Mutations in a helical minibinder against a Leptothrix ochracea I42 family protein

The surface that the binder covers is built mostly from loops, together with a short helical turn and a few strand residues. It belongs to a protease inhibitor I42 family protein from Leptothrix ochracea, and the sequence used here may be a single domain of that protein.

Target sequence: METIRAPDSVVLNVGATWAVALPANPTTGYRWELLPIDPPLVHQVGDAVFEPTSSEPHRVGAGGMERFFLQADAPGHVTLQWVYRRSWEHHTEPAETWQVVLRVQP

The starting binder has 92 residues in three helices: GPRELRERLINAMLRFNEVMERVMEDPSDEHIARQLLAYAEVMGLLYEYRRRVKRDPELSEEEREELLEAIGEDIENIREIFEEFREAVRRR

The two are predicted to dock like this:
Amino acid sequence: METIRAPDSVVLNVGATWAVALPANPTTGYRWELLPIDPPLVHQVGDAVFEPTSSEPHRVGAGGMERFFLQADAPGHVTLQWVYRRSWEHHTEPAETWQVVLRVQP
Amino acid sequence: GPRELRERLINAMLRFNEVMERVMEDPSDEHIARQLLAYAEVMGLLYEYRRRVKRDPELSEEEREELLEAIGEDIENIREIFEEFREAVRRR
Repeated sequence: METIRAPDSVVLNVGATWAVALPANPTTGYRWELLPIDPPLVHQVGDAVFEPTSSEPHRVGAGGMERFFLQADAPGHVTLQWVYRRSWEHHTEPAETWQVVLRVQP
Repeated sequence: GPRELRERLINAMLRFNEVMERVMEDPSDEHIARQLLAYAEVMGLLYEYRRRVKRDPELSEEEREELLEAIGEDIENIREIFEEFREAVRRR
């Protein structure tokens, strides 16, 4: 699985849609989970979508990208946090984490 | 073709994960039964893929061996996930 590379911060206008793509392999049982957003300056648009790697059409377990779509609702700044874990293993440390600071402008 | 089977298997795995989340929220007999069906679908597709790779005359011996090894790893991973999940549900 590729190591995640994240920007330190992202600037958006209110109403803007922003997308995040995170490396994932659902055959391992792991999925990215966006933690509750506080303050709620943005919201997730729809469900996350898994996009398989196109370069290996013959290999089922090759993985791909899990895409999240967000829309900015109010100005301010907020840190978004994702964890990569199996949904039934809440008591264990996540396998990976990723975060980004959003700055939302009016 | 193999691309179509890969897509079916990825979608089956996503449904398997979704059902496991539902069982964690509500471990009813119905949800557990759906989990068993979803697991069977994933395993059935993996076995079908393995059969196709074994019989494909256009694969080199090296290509066939690599694919069979990868499929075997996927089968073991899914089996382990299922067992770990079943144990976690039992403890709740």

All structures and effects on binding described here are computed rather than measured. Each step mutates the running best and is compared with it. At first this is the starting design, which cannot be placed reliably on the target, so its residues have no assignable contacts.

The first step, R6S+D74E, shortens an arginine in binder helix 1 and lengthens an acidic side chain in helix 3. Once the pair is introduced, the predicted interaction with the target weakens, and the starting design is kept. The variant has no reliable placement either, so contacts cannot explain the loss.

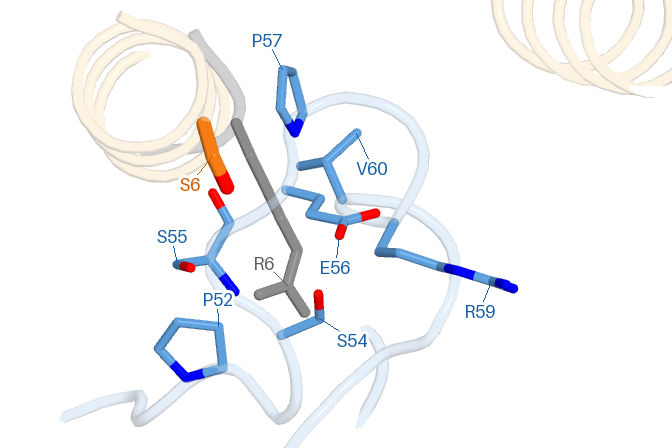
R6S near target P52, S54 and V60, with the old side chain in gray, the new one in orange and target residues in blue. In every panel, a dashed line is a polar contact in that particular model; the description keeps to bonds found in a majority of the models.

R6A changes the same binder arginine on its own. Versus the running best, it is predicted to bind worse and is dropped. Its position on the target remains uncertain, but the result suggests that the length or charge of arginine contributes something.

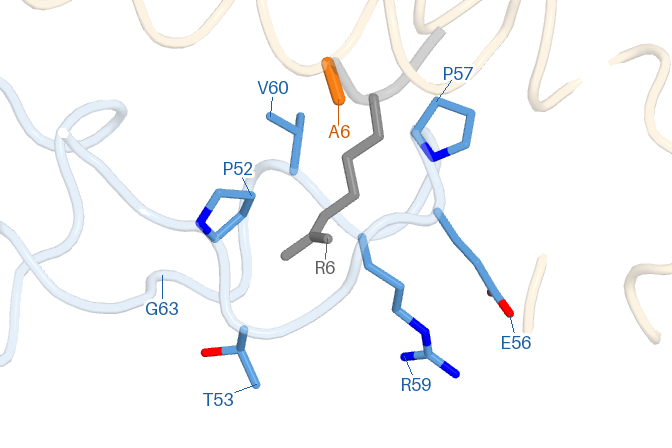
R6A with target P52, P57 and V60.

E7R+E84T reverses a charge in binder helix 1 and removes one in helix 3. In terms of modelled binding, it leaves the binder about on par with the running best, and it is not adopted. No dependable interface emerges.

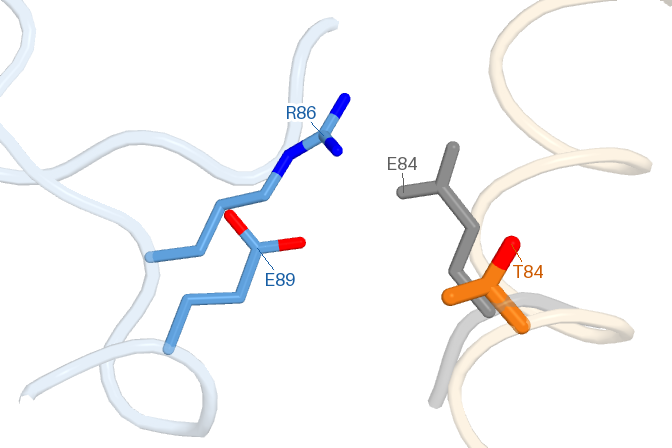
E84T with target R86 and E89.

L14I+F85I places isoleucine at two hydrophobic positions, in binder helices 1 and 3. In the prediction, the pair seems roughly neutral for binding, and the starting design stays. Reshaping these side chains still yields no well-defined complex.

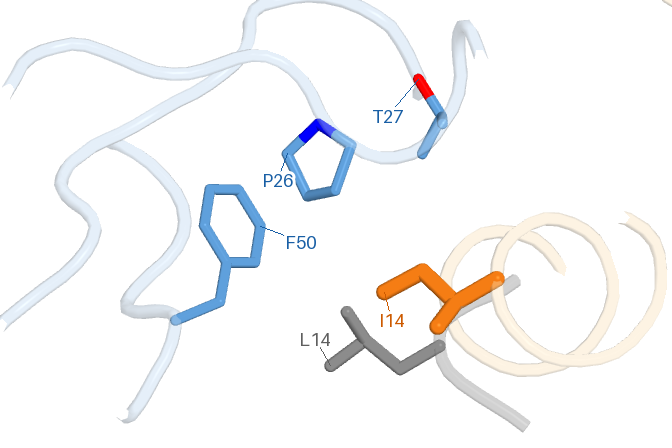
L14I with target P26, T27 and F50.

M13Q+D74L makes a position in binder helix 1 polar and one in helix 3 hydrophobic. With these mutations, the computed interaction weakens, and neither is kept. Without a trustworthy placement, the cause cannot be traced to either.

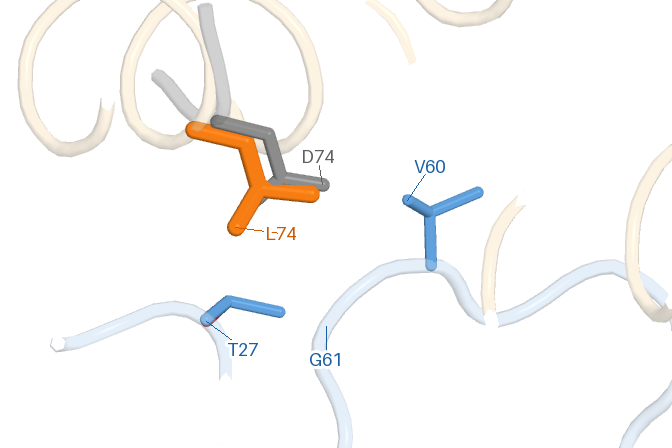
D74L with target T27, V60 and G61.

L14F+Y49L adds an aromatic ring to binder helix 1 and removes one from helix 2. Versus the running best, the pair is predicted to bind far better, and it is carried forward. The binder now settles into a defined position, with its F14 against target P26, R31 and F50, and its L49 against target H58. A phenyl ring plausibly suits a patch formed by a proline ring, an arginine and another aromatic, though the two mutations arrive together and their shares of the gain are unknown.

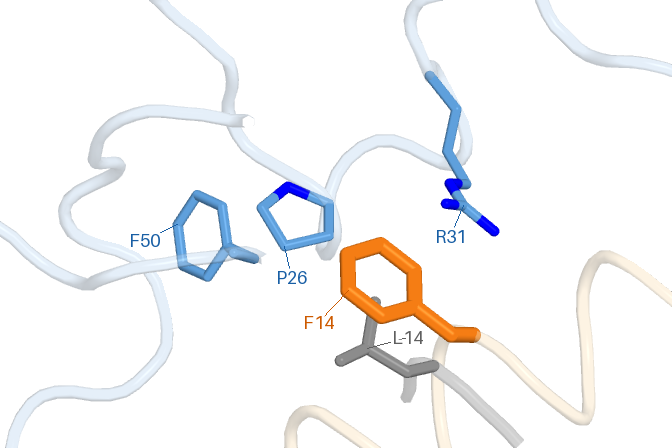
L14F with target P26, R31 and F50.

M20L+L49I alters binder M20, which rests against target W88, and binder L49, next to target H58. For expected binding, this makes the binder far inferior to the running best, and it is discarded. The defined placement is lost. Both replacements remain hydrophobic, so side-chain shape probably matters at one or both sites.

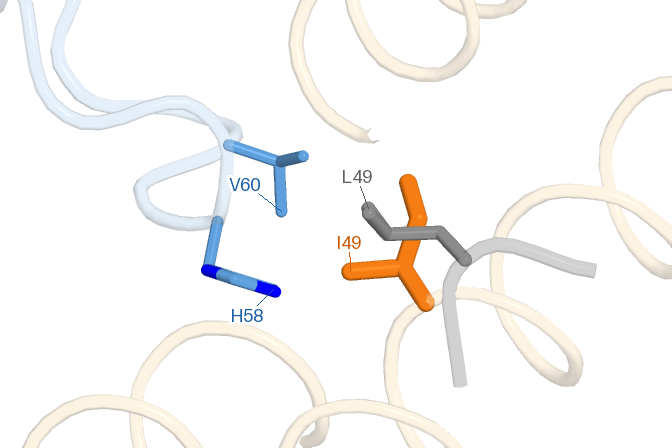
L49I with target H58 and V60.

R6M+I10T changes two residues on the same face of binder helix 1. R6 lies along target P52, P57 and V60 and hydrogen-bonds to the backbone of target S54 and E56, while I10 meets target F50 and P52. As modelled, the pair seems to hurt binding severely and is rejected. The variant no longer docks reliably, perhaps because methionine cannot replace the hydrogen bonds, because threonine offers less nonpolar surface, or both.

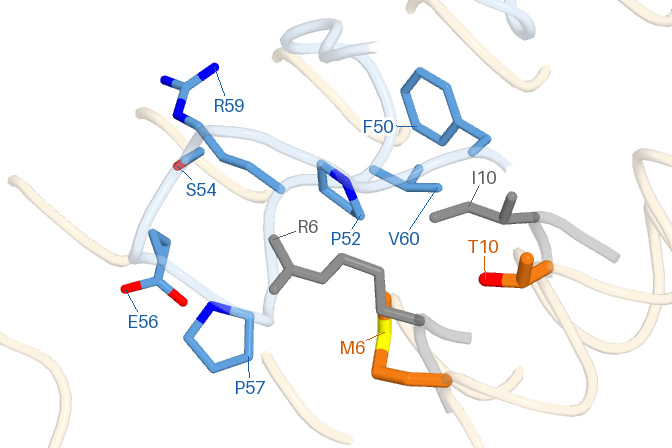
R6M+I10T laid onto the earlier design's pose, with target F50, P52, S54 and E56.

F14D+E66D replaces the binder ring that meets target P26, R31 and F50, and shortens a helix 3 glutamate that grazes target R59. Once it is introduced, the predicted interaction weakens sharply, and the running best stands. No clear binding mode remains. Aspartate could in principle pair with target R31, but a small charged group is probably a poor substitute for a ring on this largely nonpolar patch; the role of E66D is not separated.

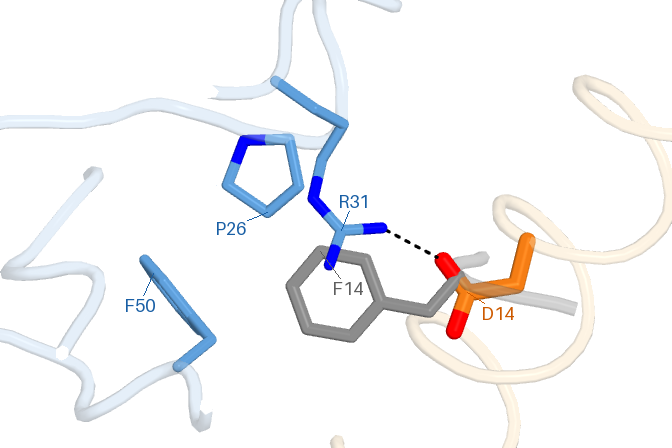
F14D with target P26, R31 and F50.

A70E puts an acid in binder helix 3, where alanine only brushes target R59. It is predicted to bind about as well as the running best and is not retained. The glutamate lies against target R59 and forms a salt bridge with it. An exposed ion pair may repay little more than the cost of shedding water and ordering two flexible side chains.

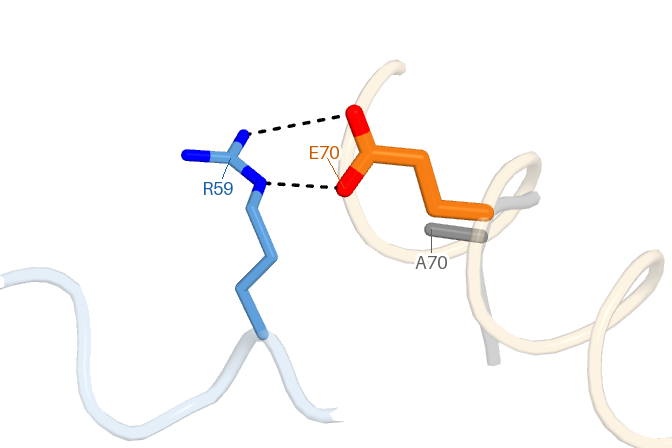
A70E with target R59.

L9M+F14W changes binder L9, which contacts target V60, and enlarges the binder ring facing target P26, R31 and F50. In terms of computed binding, the variant is far inferior to the running best and is set aside. Its placement becomes uncertain. Tryptophan may be too bulky for a site that accepts phenylalanine, although L9M could also be responsible.

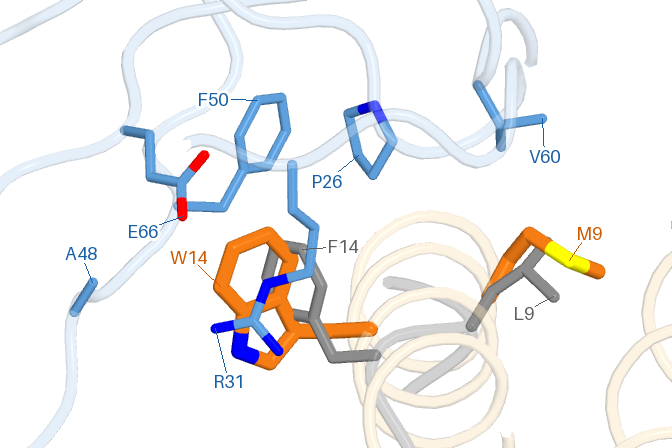
L9M+F14W with target P26, R31, F50 and V60.

E18P+A70G affects two peripheral binder residues, E18 in light contact with target R31 and A70 with target R59. The prediction is that the pair hurts binding greatly, so it is not kept. No reliable complex is found. Proline interrupts helical hydrogen bonding and glycine loosens a helix, so damage to the scaffold is a likelier cause than the loss of such slight contacts.

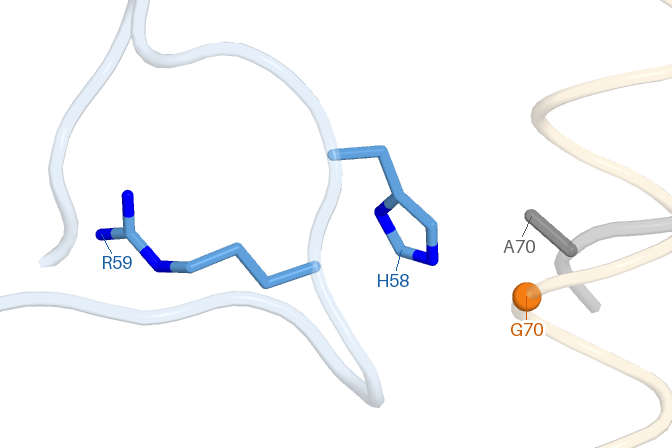
A70G with target H58 and R59.

I71T+I78V trims two isoleucines in binder helix 3, which just reach target H58 and T27, respectively. With both introduced, the modelled interaction persists essentially unaltered, and the running best is unchanged. Binder T71 still grazes target H58, V78 has no steady partner, and binder M13 loses its contact with target V60. These lost contacts appear to carry little weight.

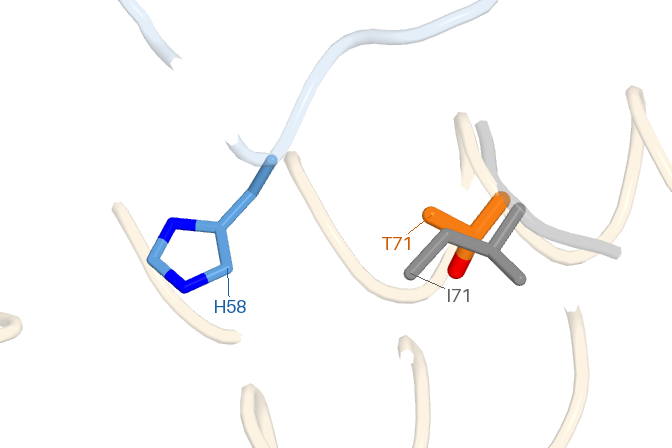
I71T with target H58.

I78T makes the binder position beside target T27 polar. Versus the running best, it is expected to bind worse and is dropped. T78 has no lasting target contact, binder M13 again leaves target V60, and binder E21 gains a hydrogen bond to target H90. The valine variant loses the same contacts without penalty, so they do not explain the result. The hydroxyl may instead be unwelcome among nonpolar neighbours.

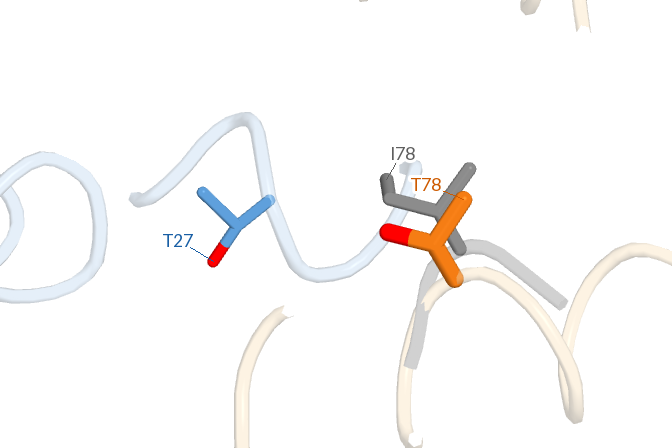
I78T with target T27.

R6A is now tried in a binder whose R6 touches target P52, P57 and V60 and bonds to the backbone of target S54 and E56. In predicted binding, the mutant is far inferior to the running best, and arginine stays. The binder loses its defined position. This single mutation isolates R6, which probably anchors helix 1 to the target loop in a way that a methyl group cannot.

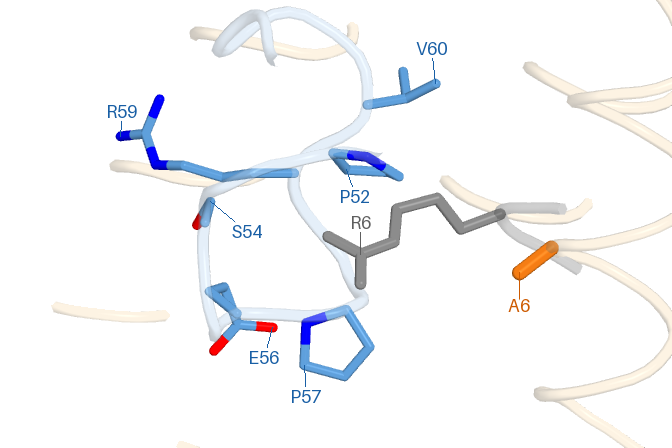
R6A laid onto the earlier design's pose, with target P52, S54, E56, P57 and V60.

M13A+L67A shrinks binder M13, which contacts target T27 and V60, and binder L67, which contacts target E56 and H58. In the computed comparison, the pair seems to help binding, and it becomes the running best. Binder A13 sits against target P26 and T27, and A67 against target R59. Binder R6 exchanges its hydrogen bond to the backbone of target E56 for bonds to that of target G61 and G63, binder L9 moves from target V60 to A62, and binder P2 leaves target H58. The smaller side chains may let the target loop settle more favorably, but neither can be credited alone.

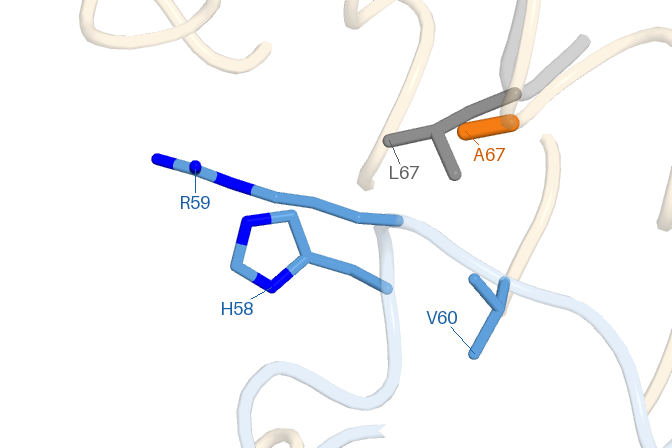
L67A with target H58, R59 and V60, the old binder laid onto the new pose.

R6Q replaces the binder arginine that now lies against target P52 and P57 and bonds to the backbone of target S54, G61 and G63. Once glutamine is introduced, the predicted interaction weakens greatly, and the mutation is rejected. The complex is no longer well defined. Glutamine can donate hydrogen bonds, but it is shorter and neutral, and presumably cannot span the loop as arginine does.

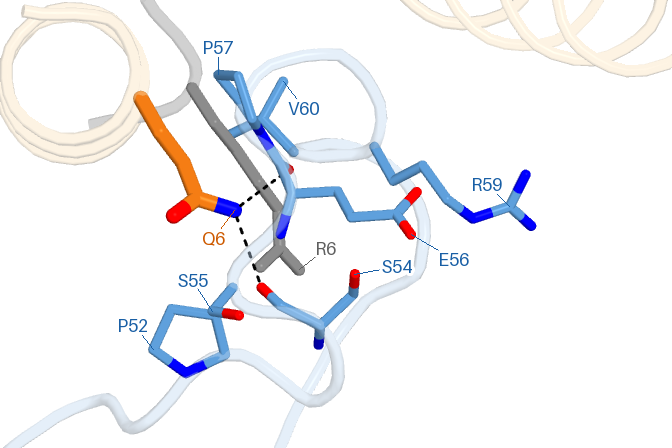
R6Q with target P52, S54 and P57.

R6A+A67L removes the same arginine and restores leucine at binder position 67, where alanine meets target R59. Versus the running best, it is modelled to bind far worse and is discarded. Binder A6 touches only target V60, and L67 meets target H58 and R59. Binder L5 gains target P57, and binder L9 and I10 gain target V60, while contacts elsewhere with target A62, S87 and R59 are lost. The new packing apparently cannot replace the arginine's hydrogen bonds, though A67L may add to the loss.

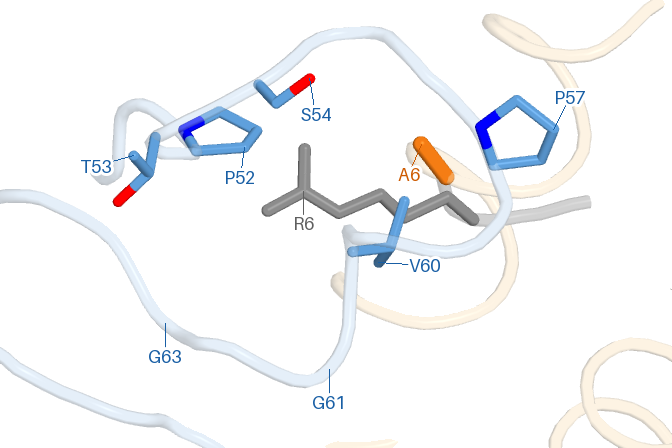
R6A with target P52, S54, V60, G61 and G63.

E84I replaces a glutamate in binder helix 3 that forms a salt bridge with target R86 and a hydrogen bond with target W88, and lies near the like charge of target E89. In terms of predicted binding, it makes the binder superior to the running best, and it is carried forward. I84 only grazes target R86 and E89. Elsewhere, binder R6 gains a bond to the backbone of target R59 and leaves target P57, binder I71 meets target V60, and binder E63 replaces binder V53 and D56 at target H58. Relief of repulsion may contribute, as may these distant adjustments. E84T also removes the charge without an evident gain, but it does so alongside E7R in a binder with no defined placement.

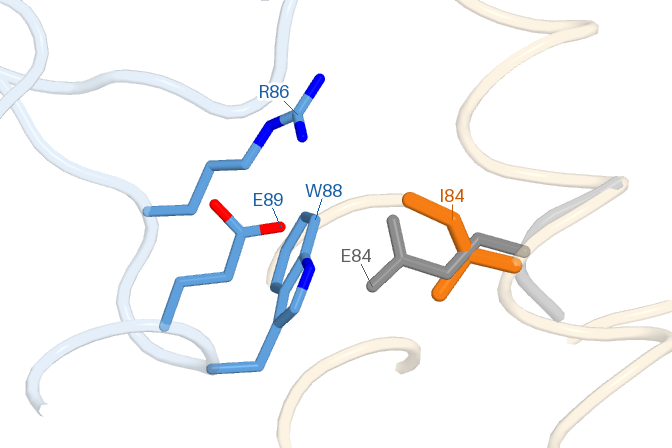
E84I with target R86, W88 and E89.

The best design overall carries M13A+L14F+Y49L+L67A+E84I. It is predicted to bind far better than the starting design, through a confidently modelled interface.

Final sequence: GPRELRERLINAAFRFNEVMERVMEDPSDEHIARQLLAYAEVMGLLYELRRRVKRDPELSEEEREEALEAIGEDIENIREIFEIFREAVRRR

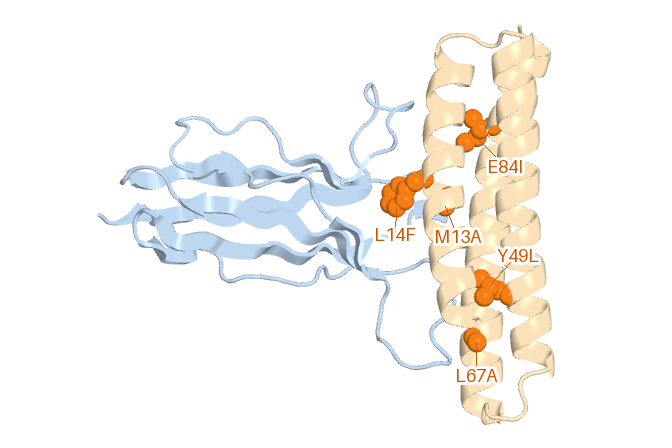
The whole final complex, with the target in pale blue, the binder in pale orange and the side chains that differ from the start as orange spheres.

The predictions favor a binder whose first helix carries the core of the interface. Position 6 calls for arginine, which in the final model bonds to the backbone of target T53, S54, R59, G61 and G63. Position 14 does best with phenylalanine against target P26, R31 and F50, although every alternative comes with a second mutation. Around these, binder I10 covers target F50, P52 and A62, binder M20 meets target W88, and binder L49 meets target V60. Alanines at binder positions 13 and 67 are favored as a pair.

On helix 3, the predictions favor a nonpolar side chain at position 78 and isoleucine over glutamate at position 84. Binder D74 and N77 hydrogen-bond to target T27, and binder E66 and E80 pair with target R59 and R86, respectively, but none of these is tested alone, and the extra salt bridge from position 70 brings no predicted gain. The modelled outcomes argue most directly against replacing binder R6. From paired mutations, they also caution against an acid or a larger ring at position 14, against helix-breaking residues, and against assuming that hydrophobic side chains of similar size are interchangeable.